Designing a minibinder against a charged helical face of RidA

How does a small protein hold on to a surface where acidic and basic side chains sit almost shoulder to shoulder, with only a little greasy surface between them? That is the problem posed by this site on the enamine deaminase RidA from Chloroflexota, a member of a family known for clearing reactive enamine and imine intermediates. Each charge on the binder must find an opposite charge without crowding a like one, and each nonpolar side chain must find one of the few places that welcome it. The binder is a minibinder of 64 residues, built as three helices joined by loops. Every structure and every effect on binding described here is computed, not measured at the bench.

Target sequence: MAIERSNPSALANPPGYSHVVKDGTTIYVAGQLARNNKGETVGEGNFAAQAEQVFKNVQAALESVGSDMHHIMKMNVFMTHREDIPEYRVIKSKFVPDNDLPVSTLILCSGLADPVFRIEVEVIATIA

Starting binder sequence: MEEEITGILRQMSIDSIRQVIEDGSRALREAAEGKTDLSESRKEFIALIVYLAKQVLAEKEANQ

Computed backbone of the complex, before any changes:
Amino acid sequence: MAIERSNPSALANPPGYSHVVKDGTTIYVAGQLARNNKGETVGEGNFAAQAEQVFKNVQAALESVGSDMHHIMKMNVFMTHREDIPEYRVIKSKFVPDNDLPVSTLILCSGLADPVFRIEVEVIATIA
Amino acid sequence: MEEEITGILRQMSIDSIRQVIEDGSRALREAAEGKTDLSESRKEFIALIVYLAKQVLAEKEANQ
């Protein structure tokens, strides 16, 4: 069975990776940053705008391959500022329903690929 | 802004709201102790989130 790789048009062109990899019923979504589909940074200096864009990107990636935010199995969250965590939990709740919670890891790291970004989210999901 | 945040909090579980309160209260305490350097606007916003979360928590517990 061939592994399916795709880059949905709702997401910016990825330099050197695939946004979505599907292996049977399992879907891997690359870490999403606060970029719109034109590759522009969204929400510089504004954590809420960044987190919303990141989750919109995850949602678009999942929906492009027959999944959705209710079918996330594992969520890895990388953040650069501990003080953003309470706001992160509120915004996450808009996108990840409390009745279908994935397993989750949240790590505070020294930085992401570009220092403008405050949050990155990658997920593993199943098909709907 | 306050109405949007309150609306989201009302859809969250009690345990999730408690985590928001705990994380926000810790962030404010660490800033007051000089362990972090938060702007006044950031402290005010975190305080607002904690305040609204406490109000919603009380609302949910009264309706149990």
């Amino acid at each position: 069975m061939a592994i399916e790789r795709s880059n949905p048009s709702a997401l910016a062109n990825p330099p050197g990776y695939s946004h979505v990899v599907k292996d049977g019923t399992t879907i891997y979504v690359a870490g999403q940053l606060a970029r719109n589909n034109k590759g522009e940074t969204v929400g510089e200096g504004n954590f809420a705008a960044q987190a919303e864009q990141v989750f919109k990107n995850v949602q678009a990636a999942l929906e492009s391959v027959g999944s959705d935010m209710h079918h996330i199995m594992k969520m890895n969250v990388f953040m650069t500022h501990r003080e953003d965590i309470p706001e992160y939990r509120v915004i996450k709740s808009k996108f990840v329903p409390d009745n279908d919670l994935p397993v989750s890891t949240l790590i505070l790291c020294s930085g992401l690929a570009d220092p403008v970004f405050r949050i990155e989210v990658e997920v593993i999901a199943t098909i709907a | 802004m306050e109405e949007e945040i309150t609306g989201i909090l009302r859809q969250m579980s009690i345990d999730s709201i408690r985590q928001v309160i705990e994380d926000g209260s810790r962030a404010l305490r660490e800033a007051a102790e000089g362990k972090t350097d938060l702007s006044e606007s950031r402290k005010e916003f975190i305080a607002l989130i904690v305040y609204l979360a406490k109000q919603v928590l009380a609302e949910k517990e009264a309706n149990q």

Most of the target's site is helical. Glu52, Arg82, Glu83, Asp84, Glu87, Arg89 and Lys94 supply the charge, while Ile85, Pro86 and Val90 supply the nonpolar surface. Ser93 lies near them, and Asp98 and Arg118 sit in loops. In the starting model, binder helix 1 reaches Val90 and Lys94, the loop after it meets Ser93 and Asp98, helix 2 runs past Ile85, Pro86 and Arg89, and helix 3 faces Asp84 and Glu87. This design is the first incumbent, and each variant is compared with the incumbent of its moment.

Variant 1. The substitutions are p.Glu4Gln and p.Leu9Ile on helix 1 and p.Asp23Thr on helix 2. Together they underperform in silico, and the incumbent stays. In the incumbent, Glu4 forms a salt bridge with the target's Lys94 despite the like charge of Glu52 nearby, Leu9 grazes Val90, and Asp23 pairs with Arg89 while resting against Ile85 and Pro86. The variant's pose is too uncertain to show what replaces these contacts. Losing two negative charges that face basic residues may contribute, but the three changes cannot be separated.

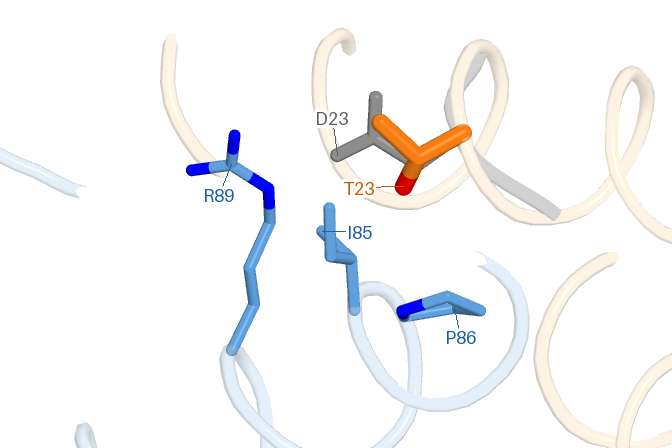
In this close-up of p.Asp23Thr, the old side chain is gray, the new one orange, and the target's Ile85, Pro86 and Arg89 blue. Only one of the repeated predictions is pictured each time, with dashes for its possible hydrogen bonds; the description keeps to bonds found in a majority of the models.

Variant 2. Here p.Leu9Val stands alone on helix 1, and the prediction puts it level with the incumbent, which is kept. Leu9 has only a marginal contact with the target's Val90, and the shorter Val9 has no lasting one. Both side chains are nonpolar, and so slight a contact probably contributes little to begin with.

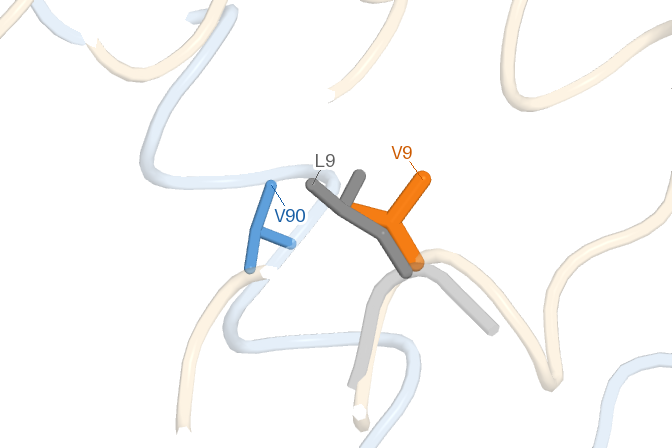
Close-up of p.Leu9Val with the target's Val90.

Variant 3. The substitution p.Ile8Leu, also on helix 1, comes out ahead in the prediction and becomes the new incumbent. Ile8 lies against the target's Val90 and Lys94, and Leu8 touches the same two residues. The two side chains are equal in size and greasiness and differ only in where they branch, so a better fit is a plausible reason, though the contacts themselves do not show one.

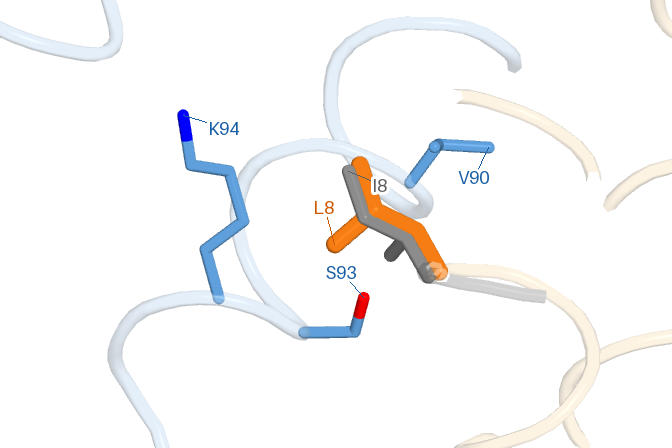
Close-up of p.Ile8Leu with the target's Val90, Ser93 and Lys94.

Variant 4. In the loop between helices 1 and 2, p.Met12Glu is less likely to bind, by the model, and is set aside. Met12 rests against the target's Ser93. With Glu12 the model no longer settles on a dependable arrangement, so no new contact can be read. A likely reason is that a charged side chain replaces a nonpolar one at a spot where the incumbent makes a packing contact.

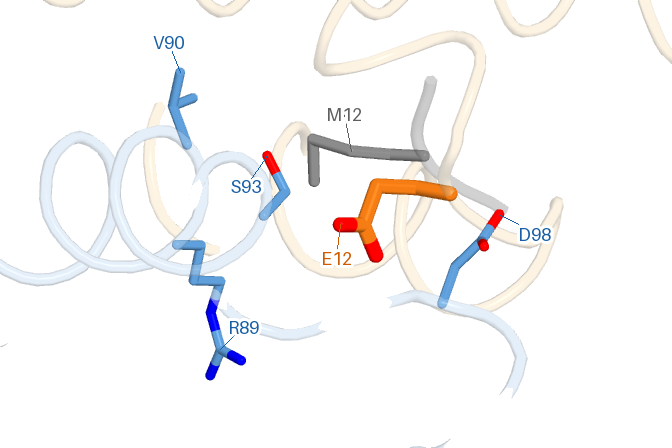
Close-up of p.Met12Glu with the target's Arg89, Val90, Ser93 and Asp98.

Variant 5. On helix 3, p.Phe45His is predicted to improve binding, and it is carried forward. Phe45 lays its ring against the target's Glu87, an acidic partner to which it can offer only packing. His45 hydrogen-bonds to that same Glu87. The inference is that a polar ring suits an acidic neighbor better than a purely greasy one.

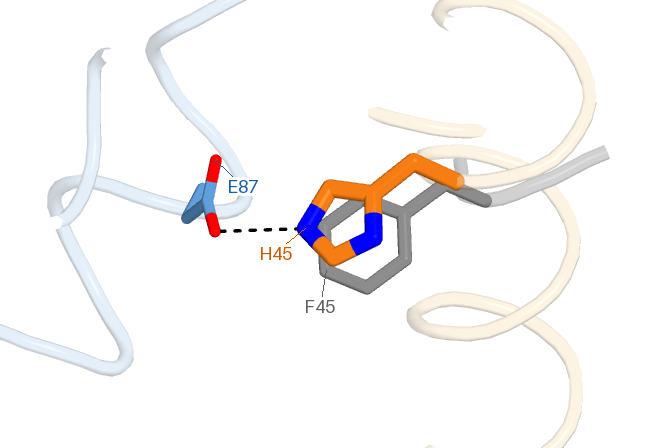
Close-up of p.Phe45His with the target's Glu87.

Variant 6. Three substitutions arrive together: p.Leu9Phe on helix 1, p.Ser13Thr in the following loop, and p.Gly24Met on helix 2. The set falls far behind in the prediction, and the incumbent stands. Before the change, Leu9 brushes Val90, Ser13 hydrogen-bonds to the target's Asp98 through both backbone and side chain, and Gly24 passes close to Pro86. Afterwards the pose cannot be trusted at any of the three. Two of the changes add considerable bulk, which may be hard to accommodate, but nothing here shows which one does the harm.

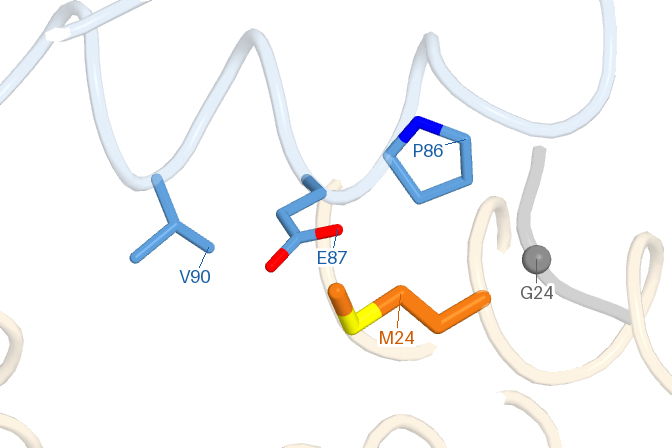
Close-up of p.Gly24Met with the target's Pro86, Glu87 and Val90.

Variant 7. With p.Gln19Lys on helix 2, the predicted binding is essentially unchanged, and the incumbent is retained. Gln19 lies along the target's Arg89, and Lys19 does too, even though it brings a second positive charge close to the first. Perhaps the preserved packing offsets the repulsion. In any case, the model shows no net penalty.

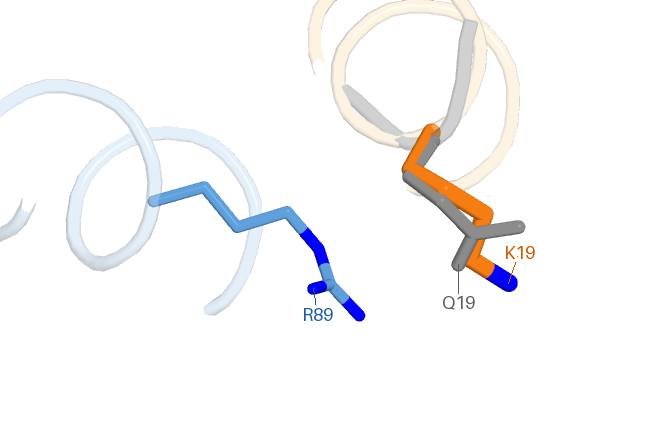
Close-up of p.Gln19Lys with the target's Arg89.

Variant 8. On helix 3, p.Arg42Lys neither outperforms nor underperforms in silico, so it is not adopted. Arg42 forms salt bridges with the target's Asp84 and Glu87. Lys42 keeps both and also rests against Glu83, while the unchanged His45 now packs against Glu87 as well. Since either residue supplies the positive charge, it makes sense that they rank alike.

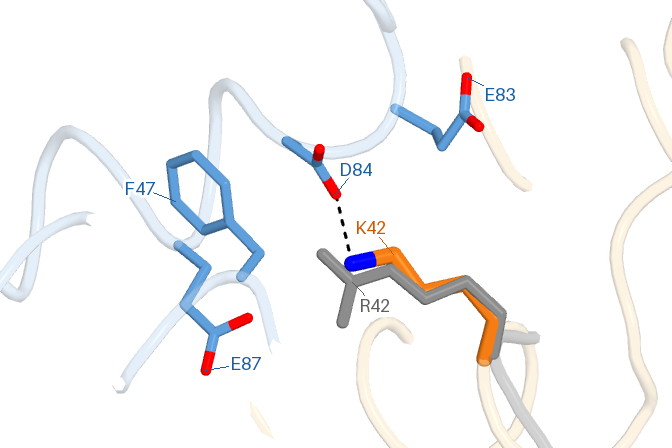
Close-up of p.Arg42Lys with the target's Phe47, Glu83, Asp84 and Glu87.

Variant 9. The set is p.Arg26Tyr on helix 2 with p.Arg42Lys and p.Ile46Val on helix 3. It comes out ahead in the prediction, and all three substitutions enter the new incumbent. Arg26 has no lasting contact, whereas Tyr26 packs against the target's Arg82. Lys42 keeps its salt bridge with Asp84 and touches Glu83, but it no longer pairs with Glu87 and sits near the like charge of Arg118. Residue 46 only skims Glu83 and Pro86, before and after. Val20 gains contact with Pro86, and His45 with Glu87. Because p.Arg42Lys alone changes nothing noticeable, the gain probably depends on Tyr26, Val46 or the combination. Tyr26 brings the clearest new contact, but that is not proof.

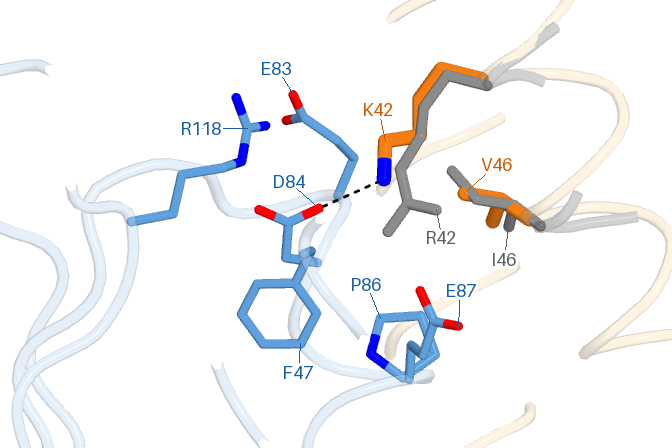
Close-up of p.Arg42Lys and p.Ile46Val with the target's Phe47, Glu83, Asp84, Pro86, Glu87 and Arg118.

Variant 10. On helix 2, p.Glu22Ala leaves the prediction about where it was, and the incumbent remains. Neither Glu22 nor Ala22 has a steady contact with the target. Removing a charge that has no partner there would be expected to matter little.

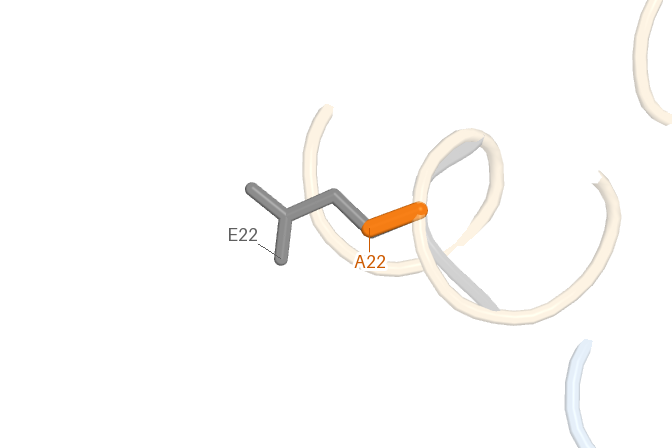
Close-up of p.Glu22Ala, with no target residue near enough to be drawn.

Variant 11. The helix 3 substitution p.Ser41Ala is likewise a tie by the model, and it is not carried forward. Ser41 does not touch the target, and neither does Ala41. The change removes one small polar group away from the interface, which fits the flat result.

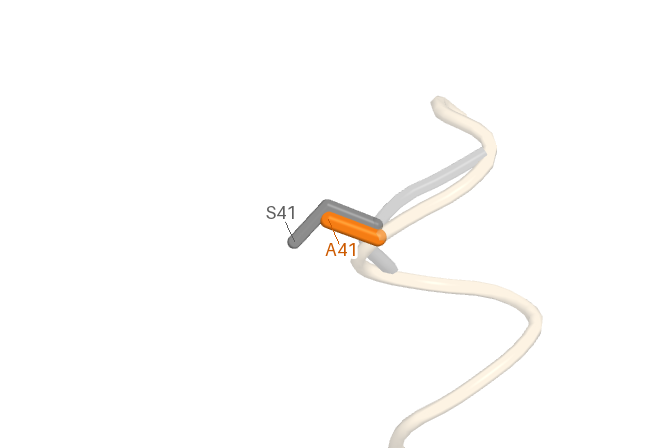
Close-up of p.Ser41Ala, with no target residue near enough to be drawn.

Variant 12. Returning to helix 2, p.Tyr26Phe matches the incumbent in the prediction and does not replace it. Tyr26 packs against the target's Arg82, and Phe26 does the same. The two differ by a single hydroxyl group, so the aromatic ring appears to be what counts in this contact.

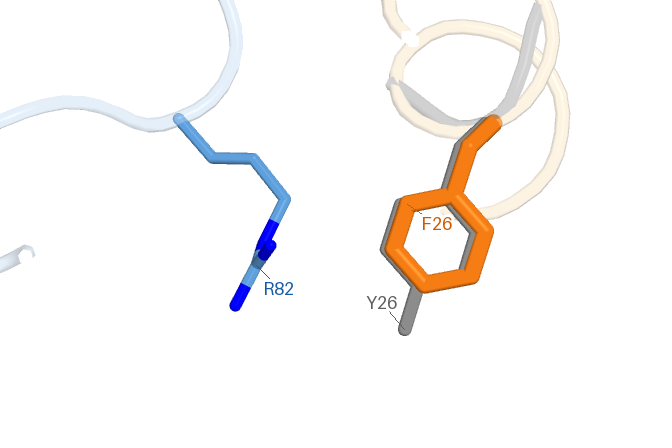
Close-up of p.Tyr26Phe with the target's Arg82.

Variant 13. A lone substitution on helix 2, p.Gly24Gln, is predicted to impair binding severely, and it is rejected. Gly24 comes just within reach of the target's Pro86. Once Gln24 is in place, the model gives no reliable pose. Glycine has no side chain, so the likeliest explanation is that the helix runs too near the target here to leave room for one.

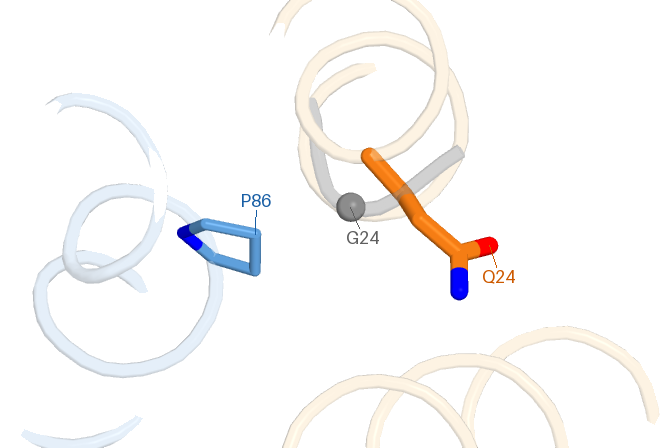
Close-up of p.Gly24Gln with the target's Pro86.

Variant 14. Next door, p.Asp23Val is far less likely to bind, by the model, and the incumbent holds. Asp23 touches the target's Ile85 and forms a salt bridge with Arg89. Val23 packs against both Ile85 and Pro86 but cannot pair with Arg89. The extra nonpolar contact evidently does not compensate in the model, which suggests that the negative charge is the valuable feature.

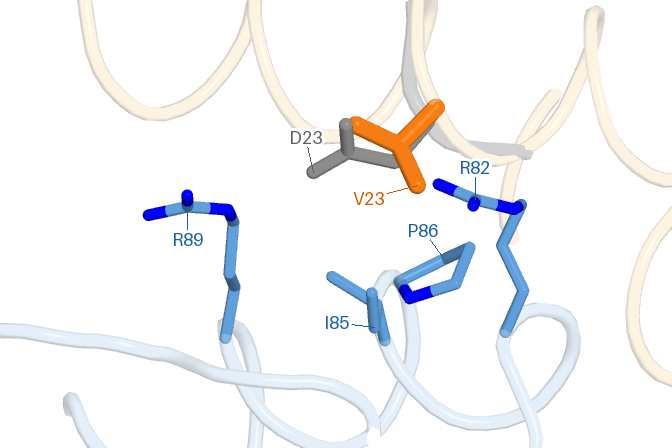
Close-up of p.Asp23Val with the target's Arg82, Ile85, Pro86 and Arg89.

Variant 15. On helix 3, p.Ile49Val comes out behind in the prediction and is dropped. Ile49 packs against the target's Glu87, while the shorter Val49 manages only glancing contact with Pro86 and Val90. Elsewhere, the side chains of Ser13 and Ser16 gain hydrogen bonds to Asp98, yet the ranking still drops. Losing one carbon's worth of reach is a reasonable explanation.

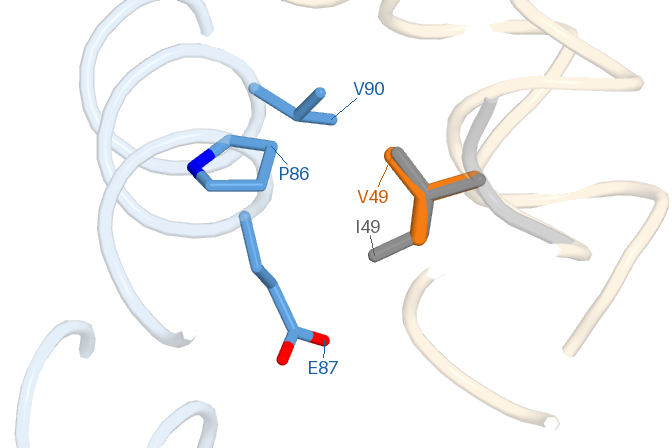
Close-up of p.Ile49Val with the target's Pro86, Glu87 and Val90.

Variant 16. This set combines p.Met1Asn at the start of the chain, p.Ser13Thr in the first loop and p.Leu48Met on helix 3. It outperforms the incumbent in silico and takes its place. Ser13 holds the target's Asp98 through a backbone hydrogen bond. Thr13 keeps that bond, adds one from its side chain and packs against Asp98, while Ser16 also gains a hydrogen bond to it. Residues 1 and 48 have no steady target contact before or after. Thr13, which has a hydroxyl like serine plus an extra methyl, is therefore the most visible candidate, but the set does not isolate its effect.

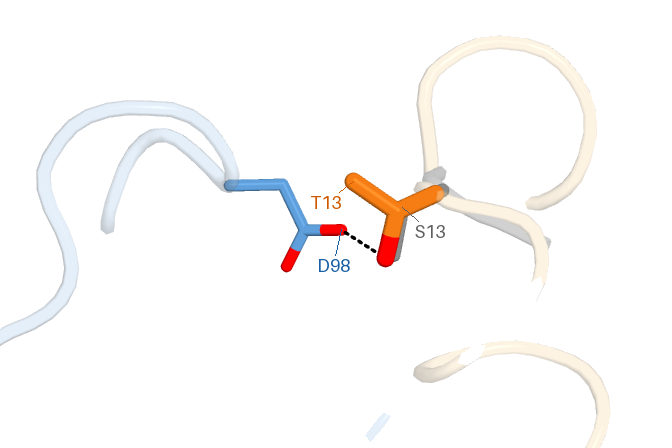
Close-up of p.Ser13Thr with the target's Asp98.

Variant 17. The substitutions are p.Ile5Leu on helix 1 with p.Gln19Phe and p.Gly24Lys on helix 2. The model ranks the set far below the incumbent, which is kept. Ile5 barely meets the target's Val90, Gln19 lies along Arg89, and Gly24 skirts Pro86; none of their replacements can be placed with confidence. Position 24 is a natural suspect, since p.Gly24Gln alone also fares very badly, but the blame cannot be assigned within this set.

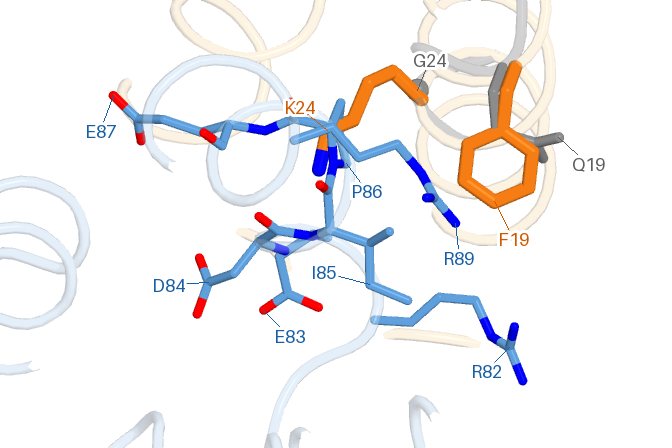
Close-up of p.Gln19Phe and p.Gly24Lys, with the variant laid onto the earlier design's pose, and the target's Arg82, Glu83, Asp84, Ile85, Pro86, Glu87 and Arg89.

The overall best is the incumbent established by variant 16. It differs from the start by p.Met1Asn, p.Ile8Leu, p.Ser13Thr, p.Arg26Tyr, p.Arg42Lys, p.Phe45His, p.Ile46Val and p.Leu48Met, and the model ranks it far ahead of the starting design.

Final binder sequence: NEEEITGLLRQMTIDSIRQVIEDGSYALREAAEGKTDLSESKKEHVAMIVYLAKQVLAEKEANQ

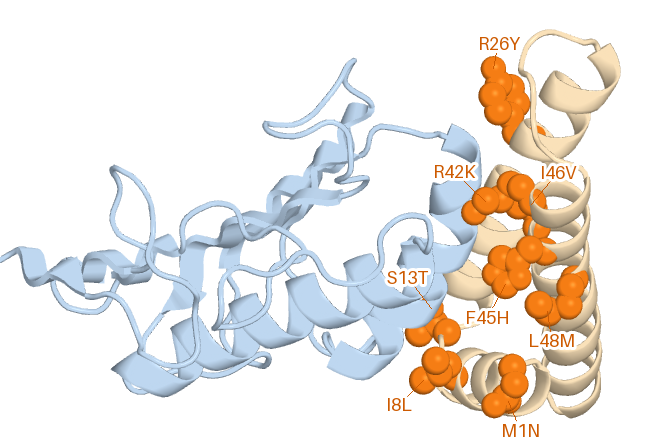
The whole final complex, with the target pale blue, the binder pale orange, and the side chains that differ from the start shown as orange spheres.

What does this target want from a binder? Above all, the predictions favor charges matched to their partners. Position 23 calls for a negative side chain facing the target's Arg89, and valine there is strongly disfavored even though it packs well. Position 42 calls for a positive one facing Asp84, with lysine and arginine about equal when compared directly. Glu4 pairs with Lys94 and is probably worth keeping, though it is tested only alongside other changes.

Nonpolar side chains pay off in particular places. Leucine is preferred to isoleucine at position 8, against Val90 and Lys94, and isoleucine to valine at position 49, beside Glu87. Position 12, next to Ser93, favors methionine over glutamate. Position 9 accepts leucine or valine.

Against charged neighbors, rings and polar groups both have uses. Histidine beats phenylalanine at position 45, where Glu87 waits. An aromatic ring at position 26 suits Arg82, with or without a hydroxyl, although its arrival coincides with other changes. At position 13, a small side chain with a hydroxyl suits Asp98. Threonine looks promising there, but it appears once in a winning set and once in a losing one, so its own effect stays open. Position 19 takes glutamine or lysine equally well along Arg89.

The clearest thing to avoid is a side chain at position 24. Glutamine alone is heavily penalized, and the sets containing methionine or lysine there fare just as badly. Positions 22 and 41, which lie away from the target, tolerate alanine and offer little to gain. Whether the final design binds in reality remains unknown until someone tests it.